Changing a minibinder against a DUF2283 domain-containing protein

The target is a DUF2283 domain-containing protein.

Target sequence: MEKKSFKVSYDSDEDIISLHSEGAKSKFSFDLELPKGDVVIDYGFDGSVVGLEFFNASNYFPFLKKVKNSTKLNGRFSVQYGRNWAQISFTISAPGIPNQVNNSIISPYNKRMILSH

Starting binder sequence: MESRAERVRRYRRRTGRGVPLIRLSRANLSPERRERARRELRELGIRDPDELIRIAANENIGQ

Modelled complex:
């Protein structure tokens, strides 16, 4: 299954952006307390990362300071799972804006955390 | 004034994303925060919560 359809939502009043795999259900989340603002990582029932949410989003994606509520945003992420960490690579862009942001974040992860049942 | 943690939990509940939320920080896991994370992970049925907390405290998260 390669359907990497992502829903991107930016709340300009709160400065929060979310990226979620469409159709995936979240089981629990990590809230990573980072210097630029919290990043919430959603984990699904199969142990995969199914969502990201950035608090203080314009600290991560400065172009968002120029974006209005009606701007259609695009985004995706992919994950490399290690034994003790998950490296999440993500991209956020908008049509007609020349710069897209590519970066990564590392989540605490243990291969057995989801399969303990 | 609303803390960072309170803001995250409030917004997540308001937008329908109220699944269990475990707060982690590699640099600032105080004893109180560590105990809270341990309890929350155990409630989820995570088999080895202390290992996960140690990874969060000792790895470069959020680069």
């Amino acid at each position: 299954m390669e359907k990497k359809s992502f829903k991107v939502s930016y709340d300009s009043d709160e400065d929060i952006i979310s990226l979620h795999s469409e159709g995936a259900k979240s089981k629990f989340s990590f809230d990573l307390e980072l210097p630029k603002g919290d990043v919430v990582i959603d984990y699904g029932f199969d142990g995969s990362v199914v969502g990201l949410e950035f608090f203080n989003a314009s600290n991560y994606f400065p172009f968002l300071k120029k974006v209005k509520n009606s701007t259609k945003l695009n985004g995706r992420f992919s994950v490399q799972y290690g034994r003790n960490w998950a490296q999440i690579s993500f991209t956020i862009s908008a049509p007609g804006i020349p710069n897209q942001v590519n970066n990564s974040i590392i989540s605490p992860y243990n291969k057995r955390m989801i399969l303990s049942h | 004034m609303e803390s960072r943690a309170e803001r995250v939990r409030r917004y997540r509940r308001r937008t329908g994303r109220g699944v269990p939320l475990i707060r982690l920080s590699r640099a600032n896991l105080s004893p109180e925060r560590r105990e809270r994370a341990r309890r929350e992970l155990r409630e989820l049925g995570i088999r080895d919560p202390d290992e996960l907390i140690r990874i969060a405290a000792n790895e470069n998260i959020g680069q």

All structures and outcomes here are computed, and none has been tested in the laboratory.

The first design changes the binder's Leu24 to Phe, Arg33 to Asn and Leu44 to Val. Predicted binding is essentially unchanged. Phe24, on the binder's strand, keeps leucine's contacts with target Phe30 and Pro108 and also reaches Leu32. In the second helix, Asn33 gives up a salt bridge to target Glu33, while Val44 still lies against target Phe28. Gains and losses may cancel, and the starting sequence remains the baseline, the design against which changes are judged.

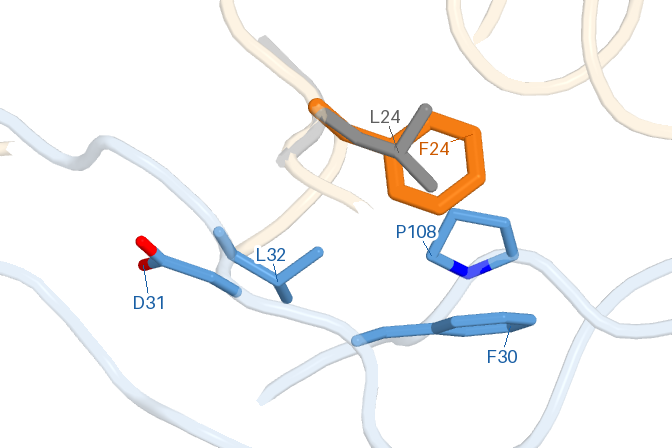
Leu24 to Phe beside target Phe30, Asp31, Leu32 and Pro108, with the old side chain gray, the new one orange and the target blue. Here and below, any dashes link polar atoms that lie close in one sampled model; the discussion ignores those that don't recur across predictions.

Changing Glu51 to Ala, Ile61 to Ala and Gly62 to Glu, all in the binder's third helix, is expected to reduce affinity. Glu51 only grazed the target, but Ile61 rested on target Ile106 and Pro108, and Gly62 made a backbone hydrogen bond to Ile106. None of the replacements holds a steady contact. Losing the grip on this nonpolar patch is a plausible cause, though the changes cannot be separated.

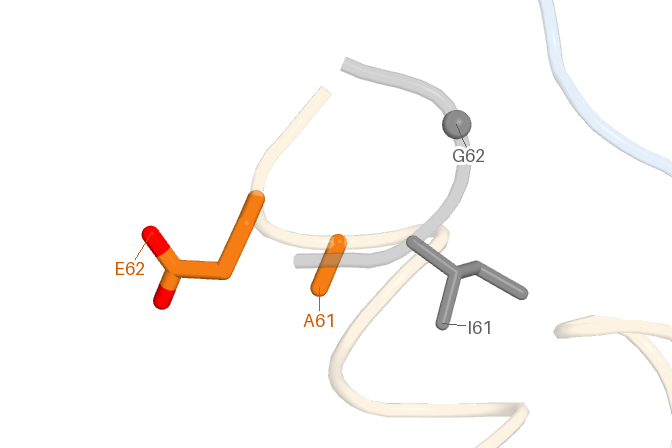
Ile61 to Ala and Gly62 to Glu, with the old binder laid onto the new pose and no target residue near enough to draw.

With binder Leu21 changed to Phe and Ala56 to Ile, predicted binding is reduced. Leu21, on the strand, fitted against target Ser29, Asp31 and Val40, whereas the ring only brushes Ser29. Ile56, in the third helix, keeps target Pro108 and adds Leu32. The contacts suggest that the site at 21 is too tight for a ring, but either change could be responsible.

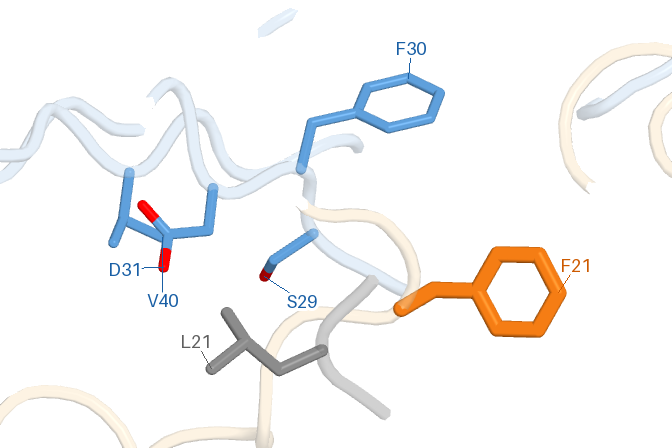
Leu21 to Phe, with target Ser29, Phe30, Asp31 and Val40.

The next design pairs binder Leu24 to Phe with Asn58 to Glu, and it is expected to enhance affinity. Phe24 again adds target Leu32 to its nonpolar neighbors and preserves the backbone hydrogen bonds to Asp31 and Glu33. Position 58, in the third helix, has no steady contact before or after, though adjacent Glu59 now meets target Trp85. Better filling by the ring is an appealing explanation, but Phe24 brought no net gain with its earlier partners, so the credit belongs to the pair. Both changes enter the baseline.

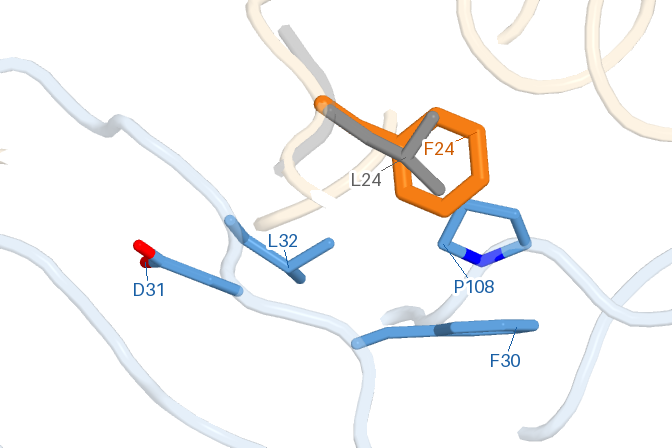
Leu24 to Phe, with target Phe30, Asp31, Leu32 and Pro108.

Binder Asn60 to Leu, made alone, is expected to reduce affinity. Asparagine here in the third helix hardly touched target Ile106, and leucine settles against target Leu34. Meanwhile, binder Glu59 trades target Trp85 for Ile106, binder Ile61 leaves Pro108, and binder Arg33 loses its salt bridge. The new nonpolar contact may come at the price of shifting its neighbors.

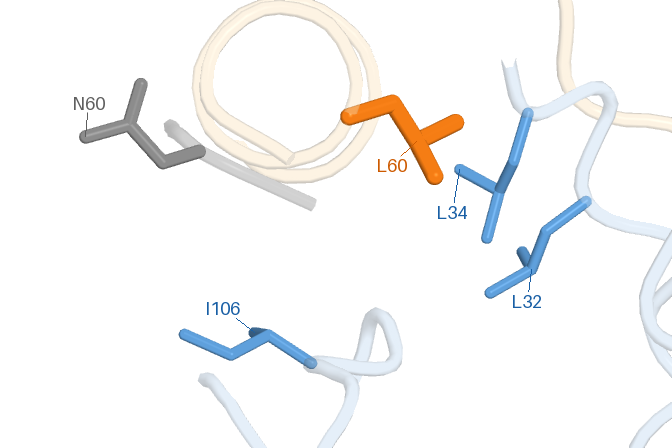
Asn60 to Leu near target Leu32, Leu34 and Ile106, with the old binder laid onto the new pose.

When the binder takes Leu44 to Val, Leu52 to Ile and Glu59 to Ile, predicted binding is improved. Val44 stays on target Phe28 and gains a backbone hydrogen bond to Lys27. In the third helix, Ile52 exchanges target Pro108 for Phe30 while keeping Tyr109, Asn110 and Met113. Ile59 lies along target Ile106, Ser107 and Pro108, a largely nonpolar stretch that should suit it better than a charged group. This seems to outweigh binder Ile61 losing Pro108 and Gly62 losing its backbone bond. All three changes are carried forward, with their individual shares unknown.

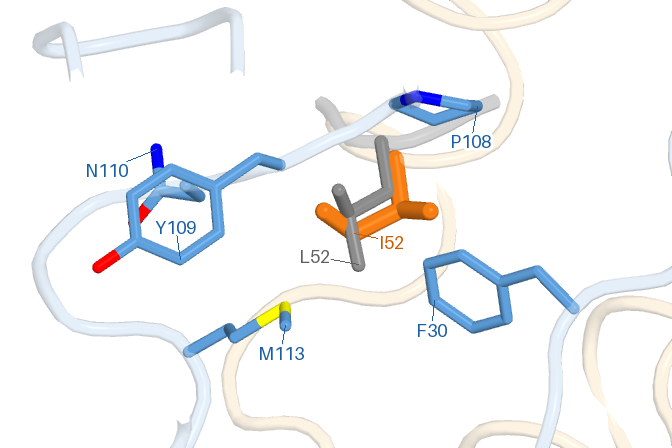
Leu52 to Ile, with target Phe30, Pro108, Tyr109, Asn110 and Met113.

Changing the binder's loop residue Arg47 to Glu reduces predicted binding. Arg47 sits near target Arg112, so reversing its charge might seem helpful. However, it also packed against target Met113 and shared a backbone hydrogen bond with it. Glu47 loses both and scarcely reaches Arg112, apparently giving up useful contacts without a salt bridge in return.

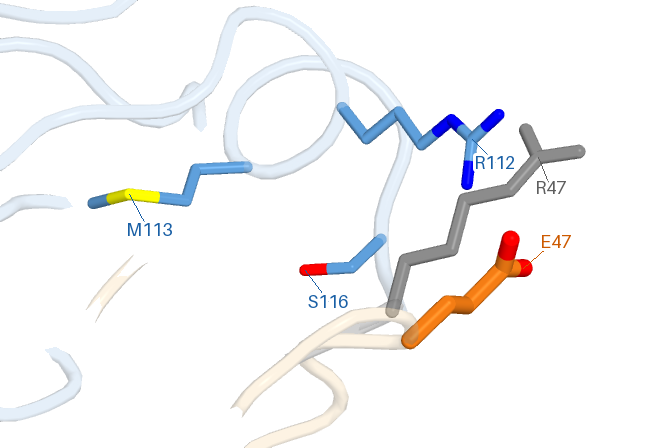
Arg47 to Glu, with target Arg112, Met113 and Ser116.

Binder Pro20 to Leu, just before the strand, is expected to reduce affinity. The backbone hydrogen bond to target Ser29 survives, and binder Ile22 even gains contact with target Phe28, so the contacts do not explain the result. Proline's rigidity may help hold the entry to the strand in shape.

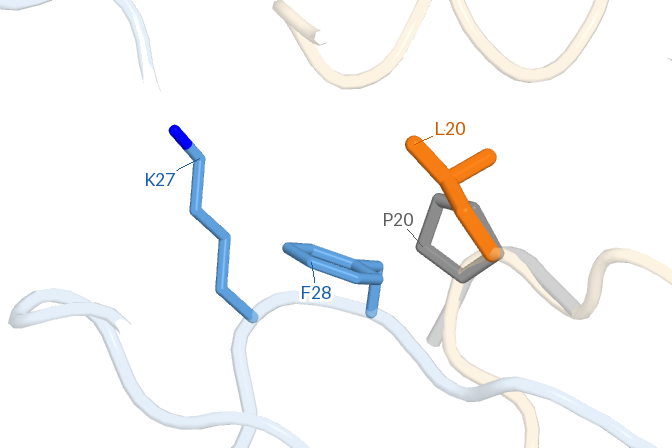
Pro20 to Leu, with target Lys27 and Phe28.

For binder Phe24 to Asn, predicted binding is greatly reduced. The small polar side chain still touches target Leu32 but leaves Phe30 and Pro108, and the backbone bond to target Glu33 disappears. This single change suggests that nonpolar bulk at 24 both fills the site and steadies the pairing of binder and target strands.

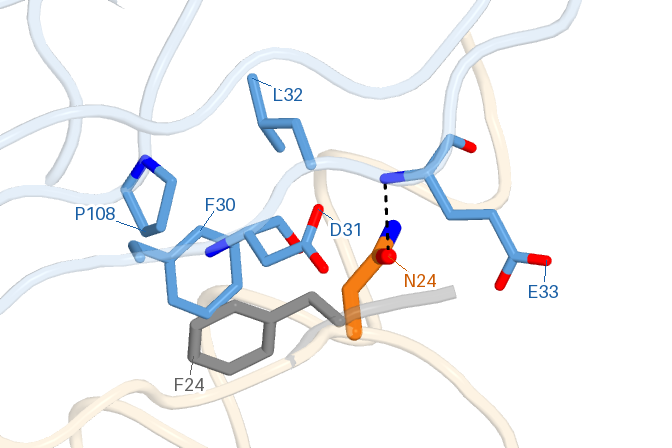
Phe24 to Asn, with target Phe30, Asp31, Leu32, Glu33 and Pro108.

Binder Asn60 to Leu returns on the current baseline, where it is expected to enhance affinity. Asn60 just grazed target Leu34, and Leu60 only skims Glu33 and Leu34, which explains little. Elsewhere, binder Ile22 gains target Phe28, Arg47 gains Leu115 and Gln63 gains Pro35, so the benefit may be indirect. The same change lowered predicted binding before Val44, Ile52 and Ile59 were present, showing how much a result can depend on the surrounding sequence. Leu60 joins the baseline.

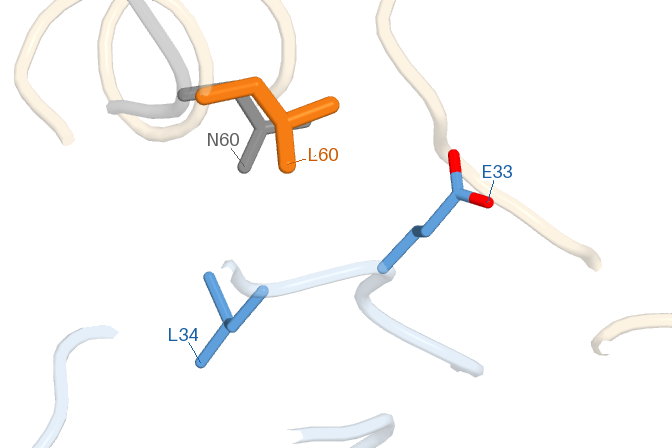
Asn60 to Leu, with target Glu33 and Leu34.

Changes of Val8 to Ala, Tyr11 to Phe and Arg12 to Gln in the binder's first helix are together expected to reduce affinity. Ala8 keeps target Phe55 but no longer reaches Asp31 or Asp38. Phe11 still lies on target Ile16 and Phe55, yet lacks the hydroxyl that bonded to Asp11. Neutral Gln12 loses the salt bridges to target Asp42 and Glu53, along with a hydrogen bond to Ser29. This acidic face appears to favor hydrogen bond donors and positive charge, although no single loss can be blamed.

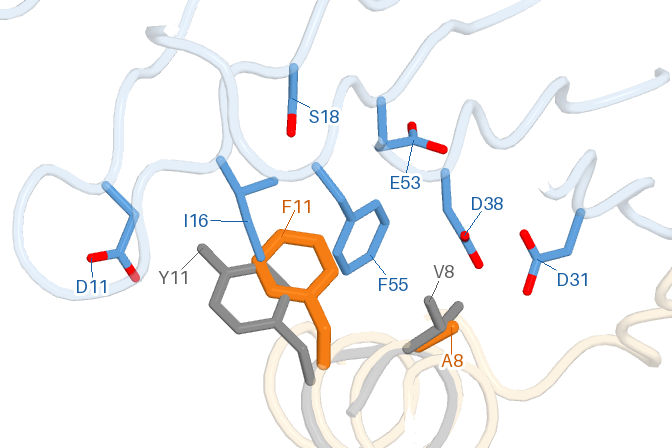
Tyr11 to Phe and Val8 to Ala, with target Asp11, Ile16, Ser18, Asp31, Asp38, Glu53 and Phe55.

After binder Glu51 to Ser and Ile55 to Arg, predicted binding is about the same. Serine preserves glutamate's hydrogen bond to target Asn110. Arg55 stays on target Pro108 and trades Asn84 for Trp85, its long carbon chain perhaps standing in for isoleucine. The baseline is retained.

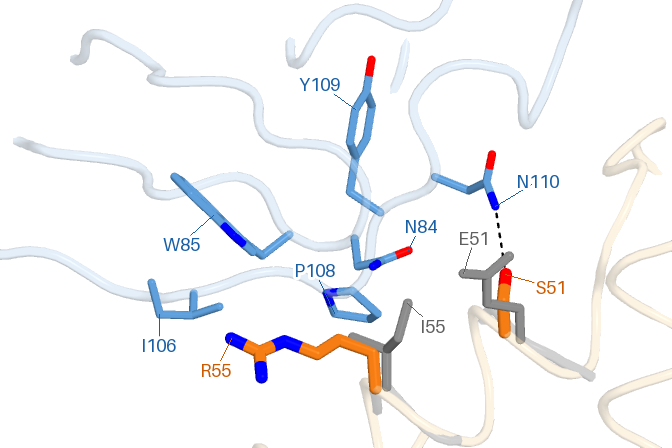
Ile55 to Arg and Glu51 to Ser, with target Asn84, Trp85, Ile106, Pro108, Tyr109 and Asn110.

Combining binder Ala37 to Leu with Ile55 to Arg also leaves predicted binding roughly unchanged. Position 37, in the second helix, has no lasting target contact with either side chain. Arg55 lies against target Asn84 and Pro108 as isoleucine did, again suggesting a tolerant position. Neither change is kept.

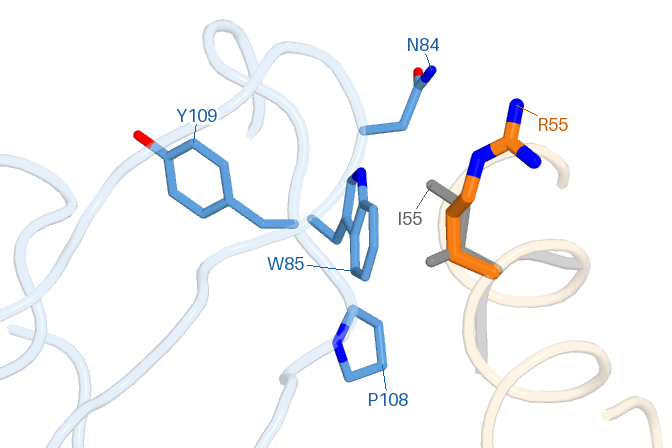
Ile55 to Arg, with target Asn84, Trp85, Pro108 and Tyr109.

Binder Arg33 to Asn with Glu51 to Ser is expected to have little effect on affinity. Arg33 has no steady target contact in this baseline, so asparagine has no salt bridge to forfeit. Ser51 again maintains the hydrogen bond to target Asn110. The baseline stands.

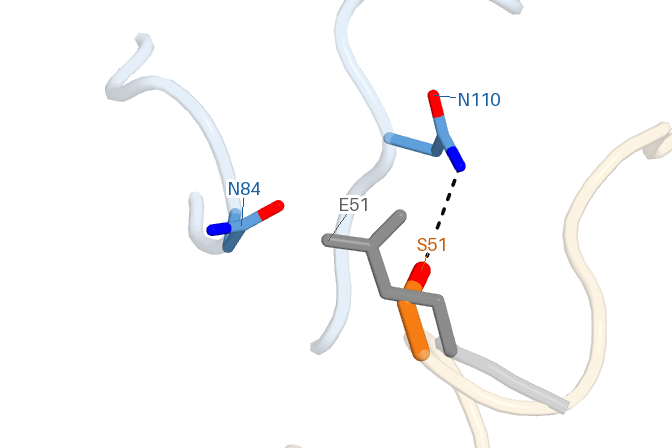
Glu51 to Ser, with target Asn84 and Asn110.

Changing binder Arg4 to Met, Phe24 to Tyr and Ile59 to Thr is expected to reduce affinity sharply. Met4, in the first helix, touches target Asp38 and Phe55 but cannot replace arginine's salt bridges to Glu33 and Asp38 or its hydrogen bond to the Leu34 backbone. Tyr24 keeps the strand pairing and target Phe30 but loses Leu32. The smaller, more polar Thr59 holds only Ile106 of the target stretch that isoleucine covered. Separate parts of the interface are disturbed at once, and any of them could account for the drop.

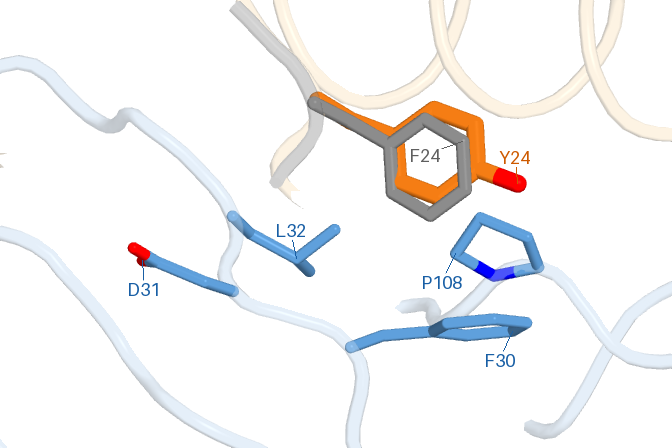
Phe24 to Tyr, with target Phe30, Asp31, Leu32 and Pro108.

With binder Arg47 to Glu and Glu51 to Ser together, predicted binding is about unchanged. This time Glu47 forms a salt bridge with target Arg112, which may offset the lost contacts with Met113 and Leu115. Ser51 keeps the bond to target Asn110. Removing the nearby negative charge at 51 might help Glu47 find its partner, but the baseline has also gained Leu60 since Glu47 was tried alone. These changes are not adopted.

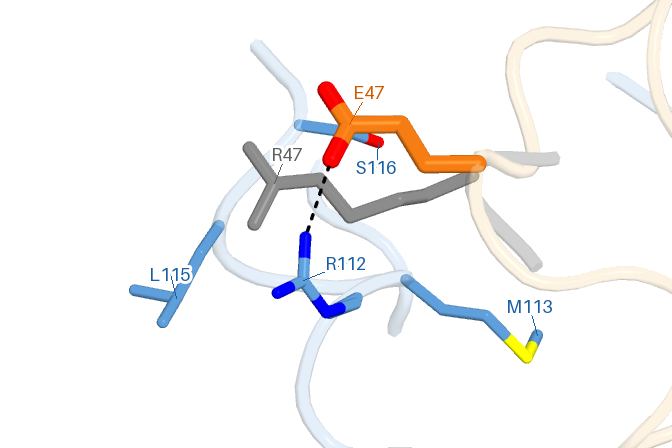
Arg47 to Glu, with target Arg112, Met113, Leu115 and Ser116.

The best design overall carries Leu24 to Phe, Leu44 to Val, Leu52 to Ile, Asn58 to Glu, Glu59 to Ile and Asn60 to Leu. Its predicted binding is greatly improved over the start, and its interface is modelled with confidence.

Final binder sequence: MESRAERVRRYRRRTGRGVPLIRFSRANLSPERRERARRELREVGIRDPDEIIRIAAEILIGQ

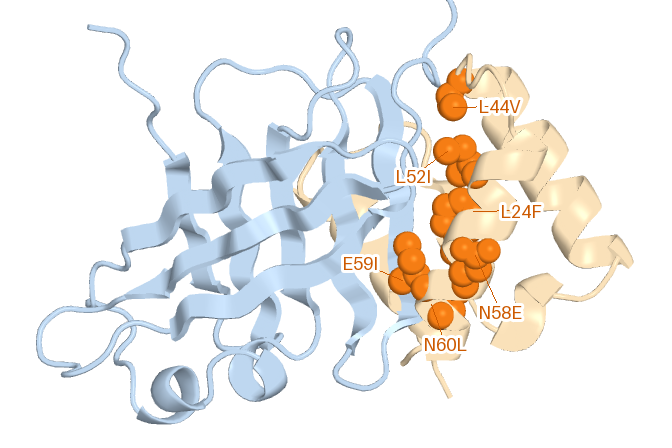
The whole final complex, with the target pale blue, the binder pale orange and the side chains that differ from the start as orange spheres.

The predictions favor a binder whose residues 20 to 24 pair through the backbone with target Ser29, Asp31 and Glu33. They favor Pro at 20, Leu at 21 and, most clearly, a large nonpolar side chain such as Phe at 24, against target Phe30 and Leu32. On the acidic face, the favored binder keeps Arg4 and Arg12 for salt bridges, Tyr11 for its hydrogen bond and Val8 for packing, though these were changed only in groups.

The favored combination also places binder Val44 on target Phe28, and Ile52 and Ile59 on the nonpolar surface around Pro108, with Leu60 helping only in that setting. Binder positions 33, 37, 51 and 55 appear tolerant of the similar or non-contacting replacements in the neutral designs. The predictions argue against a small polar residue at 24, stripping polar partners from the first helix, and reversing the charge at 47 unless a salt bridge replaces the packing it gives up.